The starting design is an 85-residue helical minibinder, modelled against an antitoxin Xre/MbcA/ParS-like toxin-binding domain-containing protein from Vibrio ishigakensis.

Target sequence: MQSQLDKSIQILSTWGANASQVEAILTSEFIQSELETRTKHIIAIQECLELLFSEQKRRVEFMAKKNKSALFPTKKPLEIISSGSLHDLEEVHAKVRSMVCI

Starting binder sequence: MSLFQQLALIVRRIGRATGEERVRLMEERVAKLKEAMEDIRRHPERYGLPDVPEMLRFLDRKVKLRTRDLEIDKEFTARGEPPPQ

Predicted structure:
């Protein structure tokens, strides 16, 4: 069975994150509760993308592109979460979820 | 502010509203969804969307869903009852 952590790493890699970016987001130095929070956000973002786009290549494109007229006008979503900041991860999650909830 | 950002704000306001104010906001949401579809059709390049036709189908489903939600909420509000969740 794939753990929540393993699933999150696979999701990040699918979006195009390299090993350094994955480590910044999900470092083993975080305590268990922090890792659980981060993995829940990553999985939830992917679930939102699955509601928005039927094909994985479109979900990857969404994460990899700026959207000047929408919620990500200056940085692509993958770049934002790669800061390693929990706040940035939460912000991307909230923005993607807001698209689902319209 | 983009139309998607405006829609996100309307959704939050609906969650805090009751009665006639909630109905008015739900009407505004349906109108904004239709406006977003029209703007995407006229200027698809503005949105950086990975699949414009798929997004238009998604928004069309949302228009239909939120129109039904609005009609339900109107009926309960006219009877002085809270709408179902």
């Amino acid at each position: 069975m794939q753990s929540q952590l393993d699933k999150s790493i696979q999701i990040l890699s699918t979006w195009g994150a390299n090993a350094s970016q994955v480590e910044a987001i999900l470092t083993s130095e975080f305590i268990q509760s922090e890792l659980e929070t981060r993995t829940k956000h990553i999985i939830a973002i992917q679930e939102c993308l699955e509601l928005l786009f039927s094909e994985q290549k479109r979900r990857v494109e969404f994460m990899a592109k700026k959207n000047k007229s929408a919620l990500f006008p200056t940085k692509k979503p993958l770049e934002i979460i790669s800061s390693g900041s929990l706040h940035d991860l939460e912000e991307v999650h909230a923005k993607v979820r807001s698209m689902v909830c319209i | 502010m983009s139309l998607f950002q405006q829609l996100a704000l309307i959704v939050r306001r609906i969650g805090r509203a009751t009665g006639e104010e909630r109905v008015r906001l739900m009407e505004e949401r349906v109108a904004k969804l239709k406006e977003a579809m029209e703007d995407i059709r006229r200027h698809p390049e503005r949105y950086g969307l990975p699949d414009v036709p798929e997004m238009l189908r998604f928004l069309d489903r949302k228009v239909k869903l939120r129109t039904r939600d609005l009609e339900i909420d109107k009926e309960f509000t006219a009877r002085g009852e809270p709408p179902p969740q």

All structures and outcomes here are computer predictions, with no experimental confirmation.

The binder's helices gather around Ile102, the last residue of the target chain shown, surrounding it with Phe4, Leu7, Leu33, Phe58 and Lys62. The binder's Arg66 hydrogen-bonds to the backbone there. A binder loop sets Pro50 against the target's Phe53, Arg58, Glu61 and Phe62, while its Asp51 forms a salt bridge with that arginine. Each variant makes replacements in the baseline, the best binder so far, and is compared with it.

Leu33Phe with Ala78Arg gives a much worse predicted binder. No reliable pose emerges, so there are no new contacts to inspect. Leu33, in the binder's second helix, lies against the target's Ile102, where a phenyl ring may be too bulky. Ala78 has no stable target contact, but its replacement could also contribute.

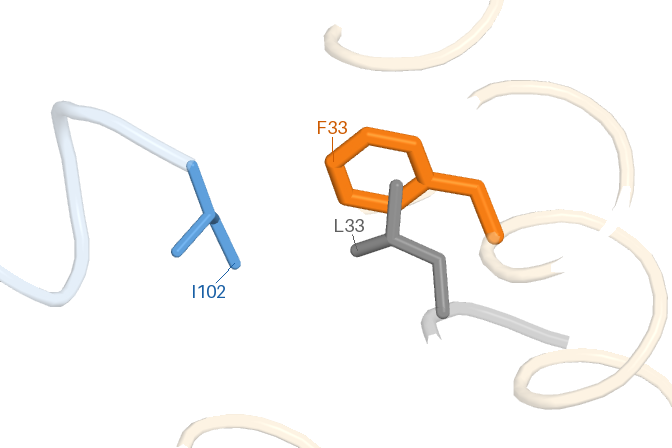
Leu33Phe beside the target's Ile102, with the old side chain gray, the new one orange and target residues blue. Here and below, any dashes link polar atoms that lie close in one sampled model; the text follows the consensus of the predictions, so the two can differ.

The variant carrying Leu49Thr and Arg66Met is predicted to be strongly affinity-lowering. Its placement is uncertain. In the binder's loop, Leu49 only grazes the target's Asn67, whereas Arg66 in the third helix bonds to the backbone of the target's Cys101 and Ile102. Methionine's side chain cannot donate those hydrogen bonds, a plausible cause.

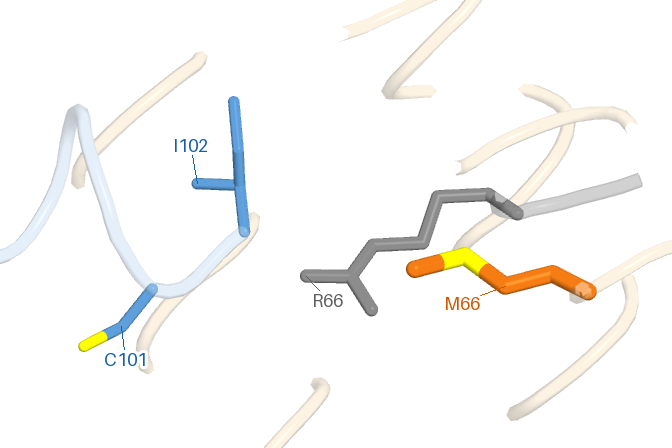
Arg66Met near the target's Cys101 and Ile102.

For Arg46Met with Arg66Lys, the computed binding outcome is a large loss. Again the complex is unresolved. The binder's Arg46 holds the target's Ser69 through its backbone, which methionine also has. Lysine keeps the charge at position 66 but lacks arginine's broad hydrogen-bonding head, so charge alone may not suffice, though either replacement could be responsible.

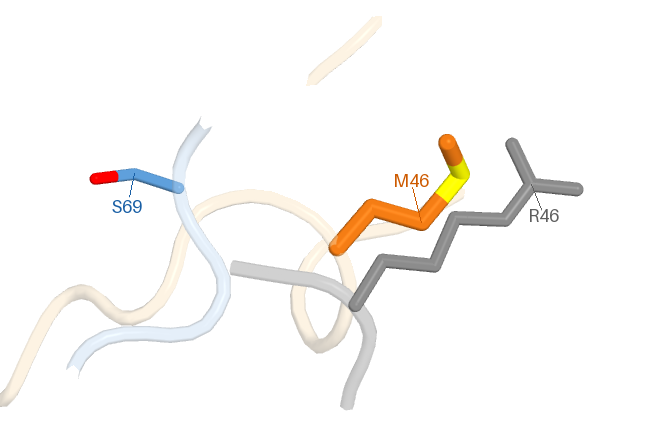
Arg46Met near the target's Ser69.

With Gln5Asp and Phe76Ala, predicted affinity increases. Gln5, in the binder's first helix, rests on the target's Leu71, while the shorter aspartate only brushes Ala70 and Leu71. Binder position 76 makes no lasting contact either way. The contacts do not explain the gain, and both replacements enter the baseline.

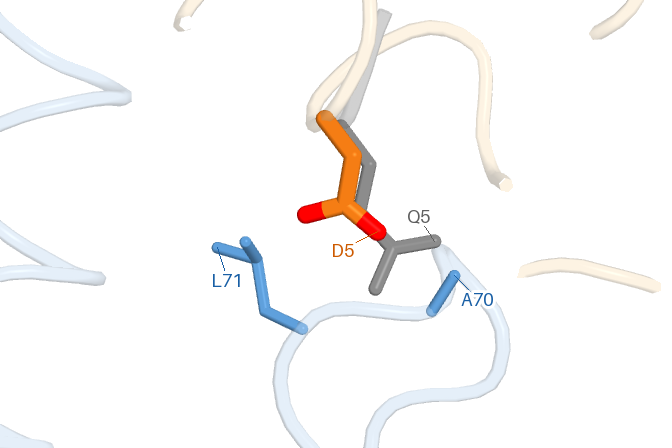
Gln5Asp beside the target's Ala70 and Leu71.

Leu33Ile with Tyr47Gln leaves expected affinity similar to the baseline's. Isoleucine touches the target's Ile102 more lightly than leucine does. In the binder's loop, glutamine keeps tyrosine's contact with the target's Ser69 and adds hydrogen bonds to it. Extra bonds need not help, since polar groups must give up water to form them. Neither replacement is kept.

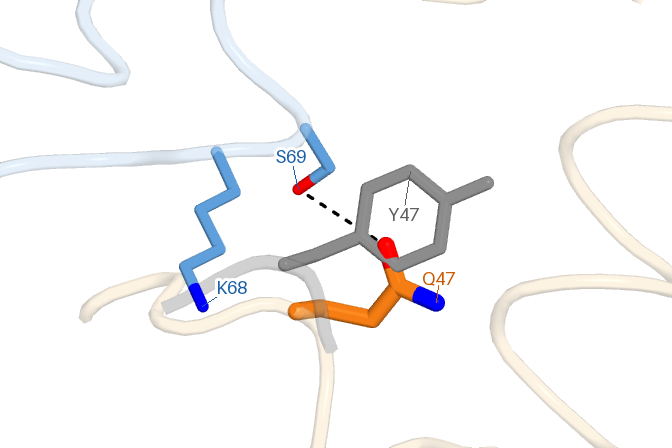
Tyr47Gln beside the target's Lys68 and Ser69.

In the variant with Phe4Leu and Pro50Ala, the modelled interaction is greatly weakened. No dependable pose remains. Both replacements shrink a binder side chain at the interface: Phe4 against the target's Ile102, and Pro50 against the patch around its Phe53 and Phe62. Alanine also gives up proline's stiffening of the loop.

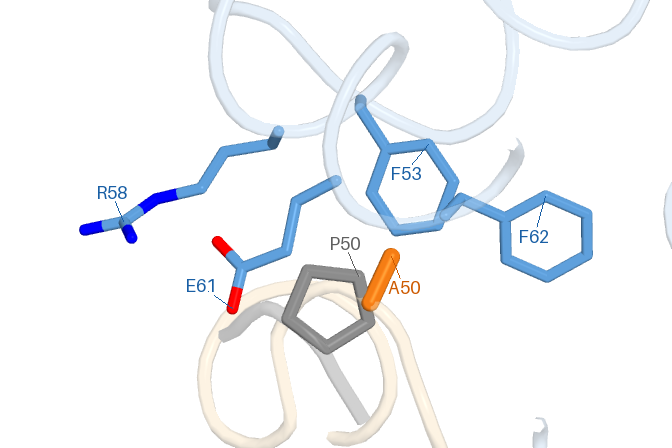
Pro50Ala, overlaid on the earlier pose, with the target's Phe53, Arg58, Glu61 and Phe62.

Ala8Arg with Pro50Glu makes a far poorer predicted binder. It cannot be placed with confidence. The binder's Ala8 just reaches the target's Ser98, and arginine needs much more room. Glutamate at position 50 might seem suited to the target's Arg58, but it would also bring charge against Glu61 and the phenylalanines.

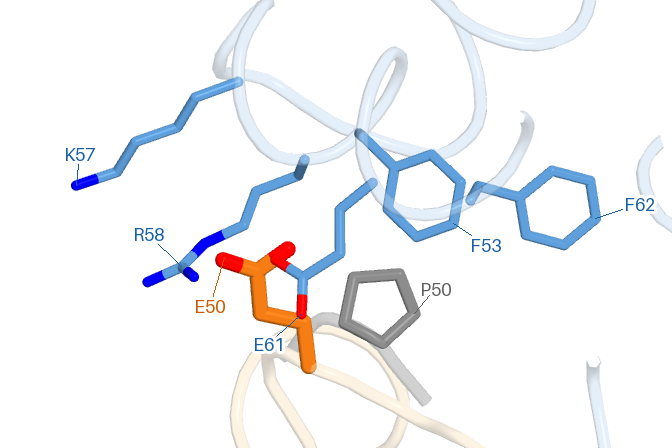
Pro50Glu, overlaid on the earlier pose, with the target's Phe53, Lys57, Arg58, Glu61 and Phe62.

The combination of Ser2Asn and Asp5Glu is predicted to be affinity-preserving. Near the binder's N-terminus, serine's contact with the target's Ala70 gives way to an asparagine hydrogen bond to the Ser69 backbone. The longer glutamate settles on the target's Leu71. The two effects could be small or could cancel, and the baseline stands.

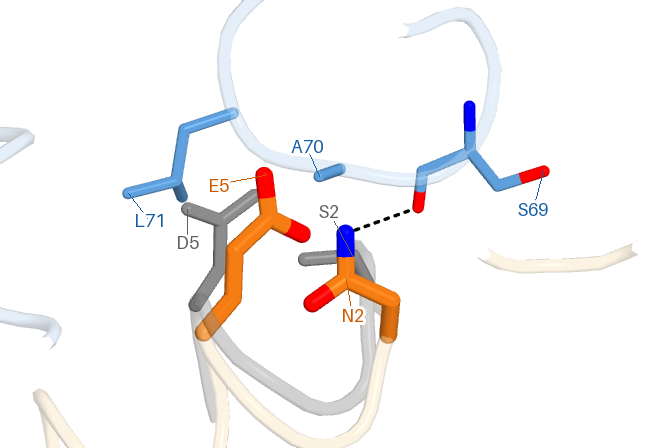
Ser2Asn and Asp5Glu near the target's Ser69, Ala70 and Leu71.

For Ser2His with Met55Trp, the expected binding outcome is a loss. Histidine makes less contact with the target's Ala70 than serine does. Met55, in the binder's third helix, lies on the target's Phe53 and Met99, and tryptophan reaches Leu52 as well. However, the pose shifts, parting the binder's Phe4 from Ile102 and its Glu54 from Phe53. The large ring may gain its contact at its neighbours' expense.

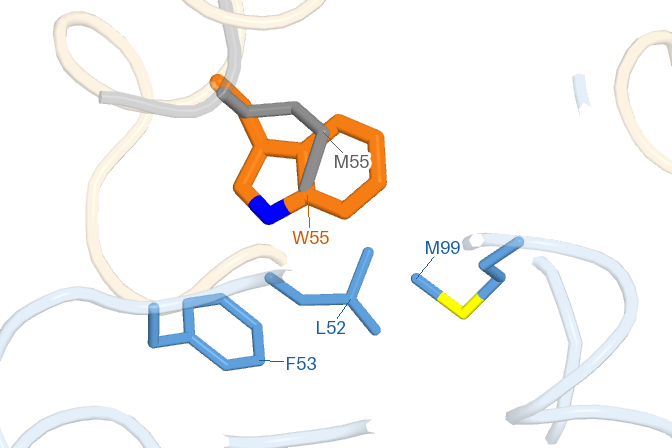
Met55Trp among the target's Leu52, Phe53 and Met99.

As a result of Asp5Leu and Leu49Pro, computed affinity falls steeply. The model finds no convincing arrangement. The original residues only skim the target, Asp5 at Ala70 and Leu71, and Leu49 at Asn67, so lost contacts explain little. Proline may distort the binder's loop, or position 5 may need a polar residue.

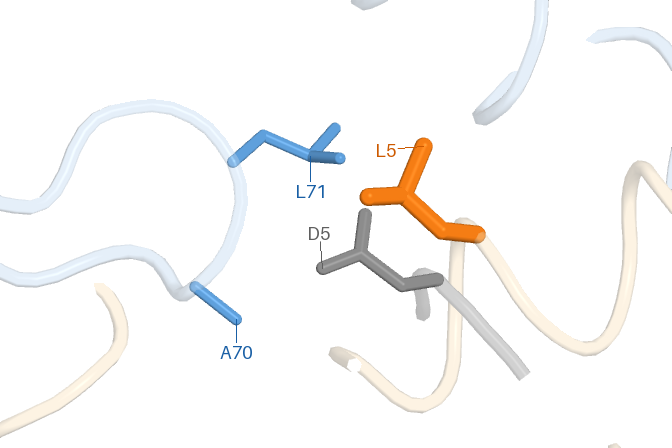
Asp5Leu near the target's Ala70 and Leu71.

Phe4Glu with Lys62Gly puts predicted affinity far below the baseline's. The pose is lost. Glutamate brings a charge where the binder's phenylalanine meets the target's nonpolar Ile102. Glycine removes lysine's contact with that same residue and its hydrogen bond to the target's Val100 backbone, and may also loosen the third helix.

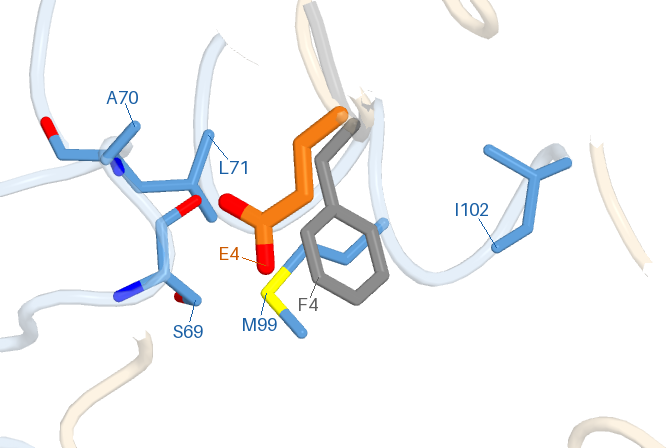
Phe4Glu, overlaid on the earlier pose, with the target's Ser69, Ala70, Leu71, Met99 and Ile102.

With Gly48Pro and Pro50Ala, the modelled interaction is much weaker. No clear docking position survives. The binder's Gly48 lightly touches the target's Lys66, and proline would sharply restrict the loop's backbone there. Pro50 again loses the ring that fits the target's aromatic patch, although it is never replaced on its own.

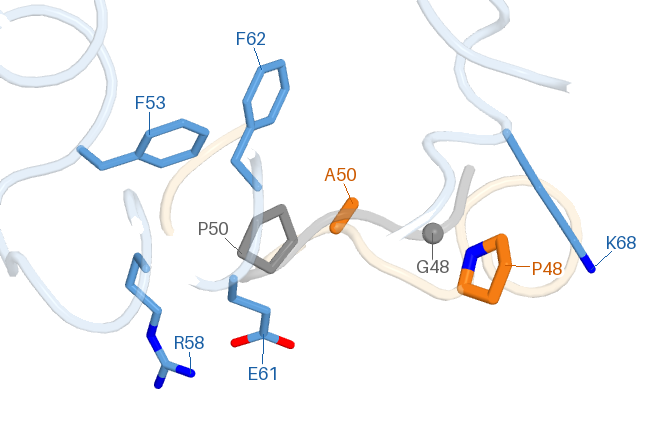
Pro50Ala and Gly48Pro, overlaid on the earlier pose, with the target's Phe53, Arg58, Glu61, Phe62 and Lys68.

Phe4Leu with Leu33Phe yields a much worse predicted binder. Its pose is unreliable. These binder positions both contact the target's Ile102, and the replacements simply exchange their side chains. Overall composition is unchanged, which suggests that the placement of bulk matters.

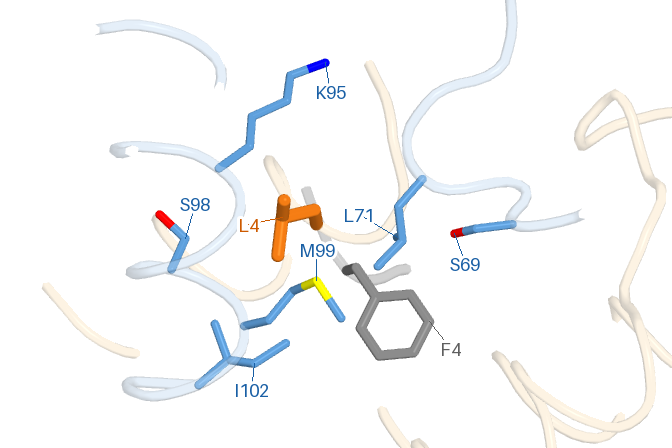
Phe4Leu with the target's Ser69, Leu71, Lys95, Ser98, Met99 and Ile102.

The Ala8Val variant is predicted to be severely affinity-lowering. This small change alone leaves no trustworthy pose. Alanine in the binder's first helix just meets the target's Ser98, and branched valine may crowd that spot or suit the helix less well. Crowding would also fit the earlier arginine result.

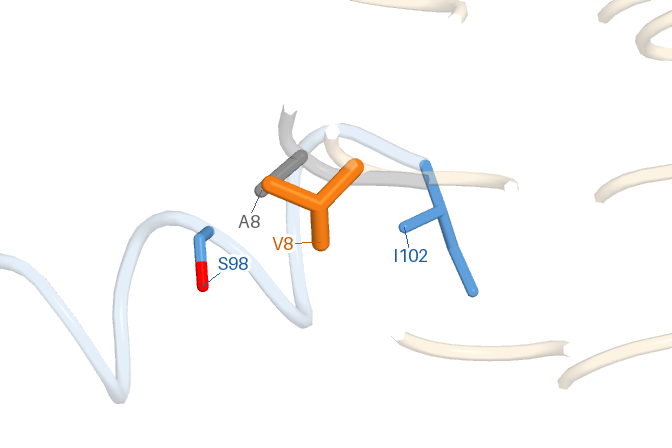
Ala8Val near the target's Ser98 and Ile102.

For Leu33Ile alone, the computed binding outcome is a large gain. Isoleucine again only grazes the target's Ile102, and the binder's Phe58 loses contact with that residue. Elsewhere, the binder's Asp5 gains a salt bridge to the target's Lys95, while its Arg46 and Tyr47 engage Ala70 through a backbone hydrogen bond and packing, respectively. The altered shape probably lets the binder seat better.

This variant becomes the baseline. Since the same replacement brought no gain alongside Tyr47Gln, the glutamine appears to have cancelled its benefit.

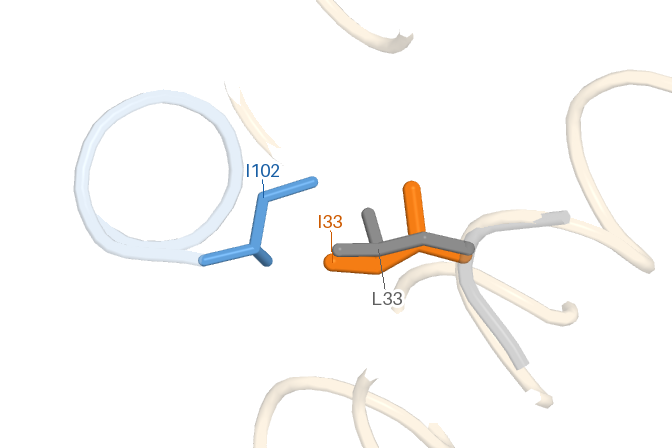
Leu33Ile beside the target's Ile102.

With Ser2Asn and Ala36Leu, expected affinity rises. Asparagine keeps serine's contact with the target's Ala70 and adds a hydrogen bond to its backbone. Position 36, in the binder's second helix, has no persistent target contact before or after, though leucine could steady the fold. The credit cannot be divided, and both are carried forward.

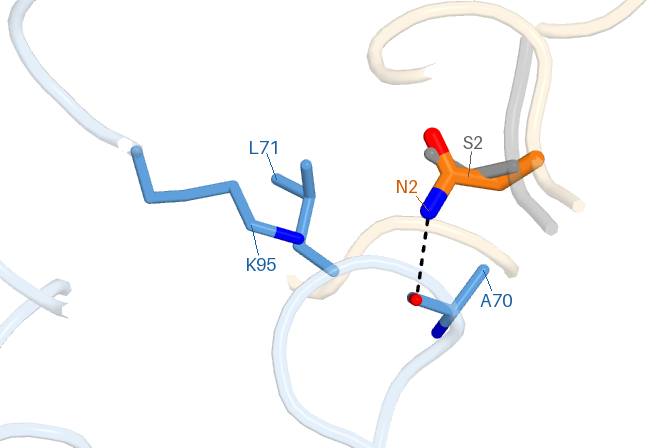
Ser2Asn with the target's Ala70, Leu71 and Lys95.

Asp5Glu alone gives lower predicted affinity than the baseline. The charge is unchanged, yet the salt bridge to the target's Lys95 disappears, leaving a faint contact with Leu71. Also lost are the binder's Tyr47 packing on Leu71, its Asp51 packing on Arg58, and its Arg66 bond to Cys101. Aspartate's shorter reach seems to fit this pose better, so it stays.

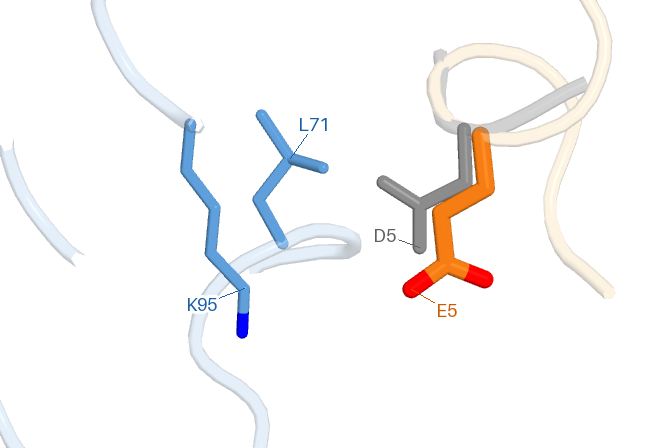
Asp5Glu near the target's Leu71 and Lys95.

The best design overall carries Ser2Asn, Gln5Asp, Leu33Ile, Ala36Leu and Phe76Ala. It has a confidently modelled interface and is predicted to bind far better than the starting design.

Final binder sequence: MNLFDQLALIVRRIGRATGEERVRLMEERVAKIKELMEDIRRHPERYGLPDVPEMLRFLDRKVKLRTRDLEIDKEATARGEPPPQ

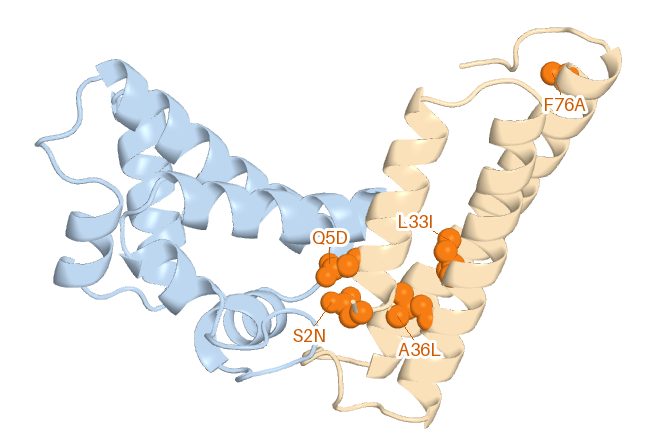
The final complex, with the target pale blue, the binder pale orange and side chains that differ from the start as orange spheres.

Around the target's C-terminal end, the predictions favor closely fitted nonpolar side chains: the binder's Leu7 against Ile102, Ile33 nearby, and Phe4 on Leu71 and Met99. The binder's Lys62 and Arg66 supply hydrogen bonds to the target's terminal backbone, and a short acid at position 5 pairs with the target's Lys95. The target's loop from Ser69 to Leu71 is met by the binder's Asn2, the backbone of its Arg46 and the ring of its Tyr47.

At the patch around the target's Phe53, the favored design keeps Pro50, with Asp51 paired to the target's Arg58 and Glu54 bonded to its Ser54. The binder's Met55 and Phe58 cover the target's Phe53 and Leu52.

The clearest things to avoid in the binder are extra bulk at position 8 and a longer acid at position 5. Paired replacements also caution against large rings at 33 or 55, glutamine at 47, new prolines in the loop, and giving up Phe4, Pro50, Lys62 or Arg66.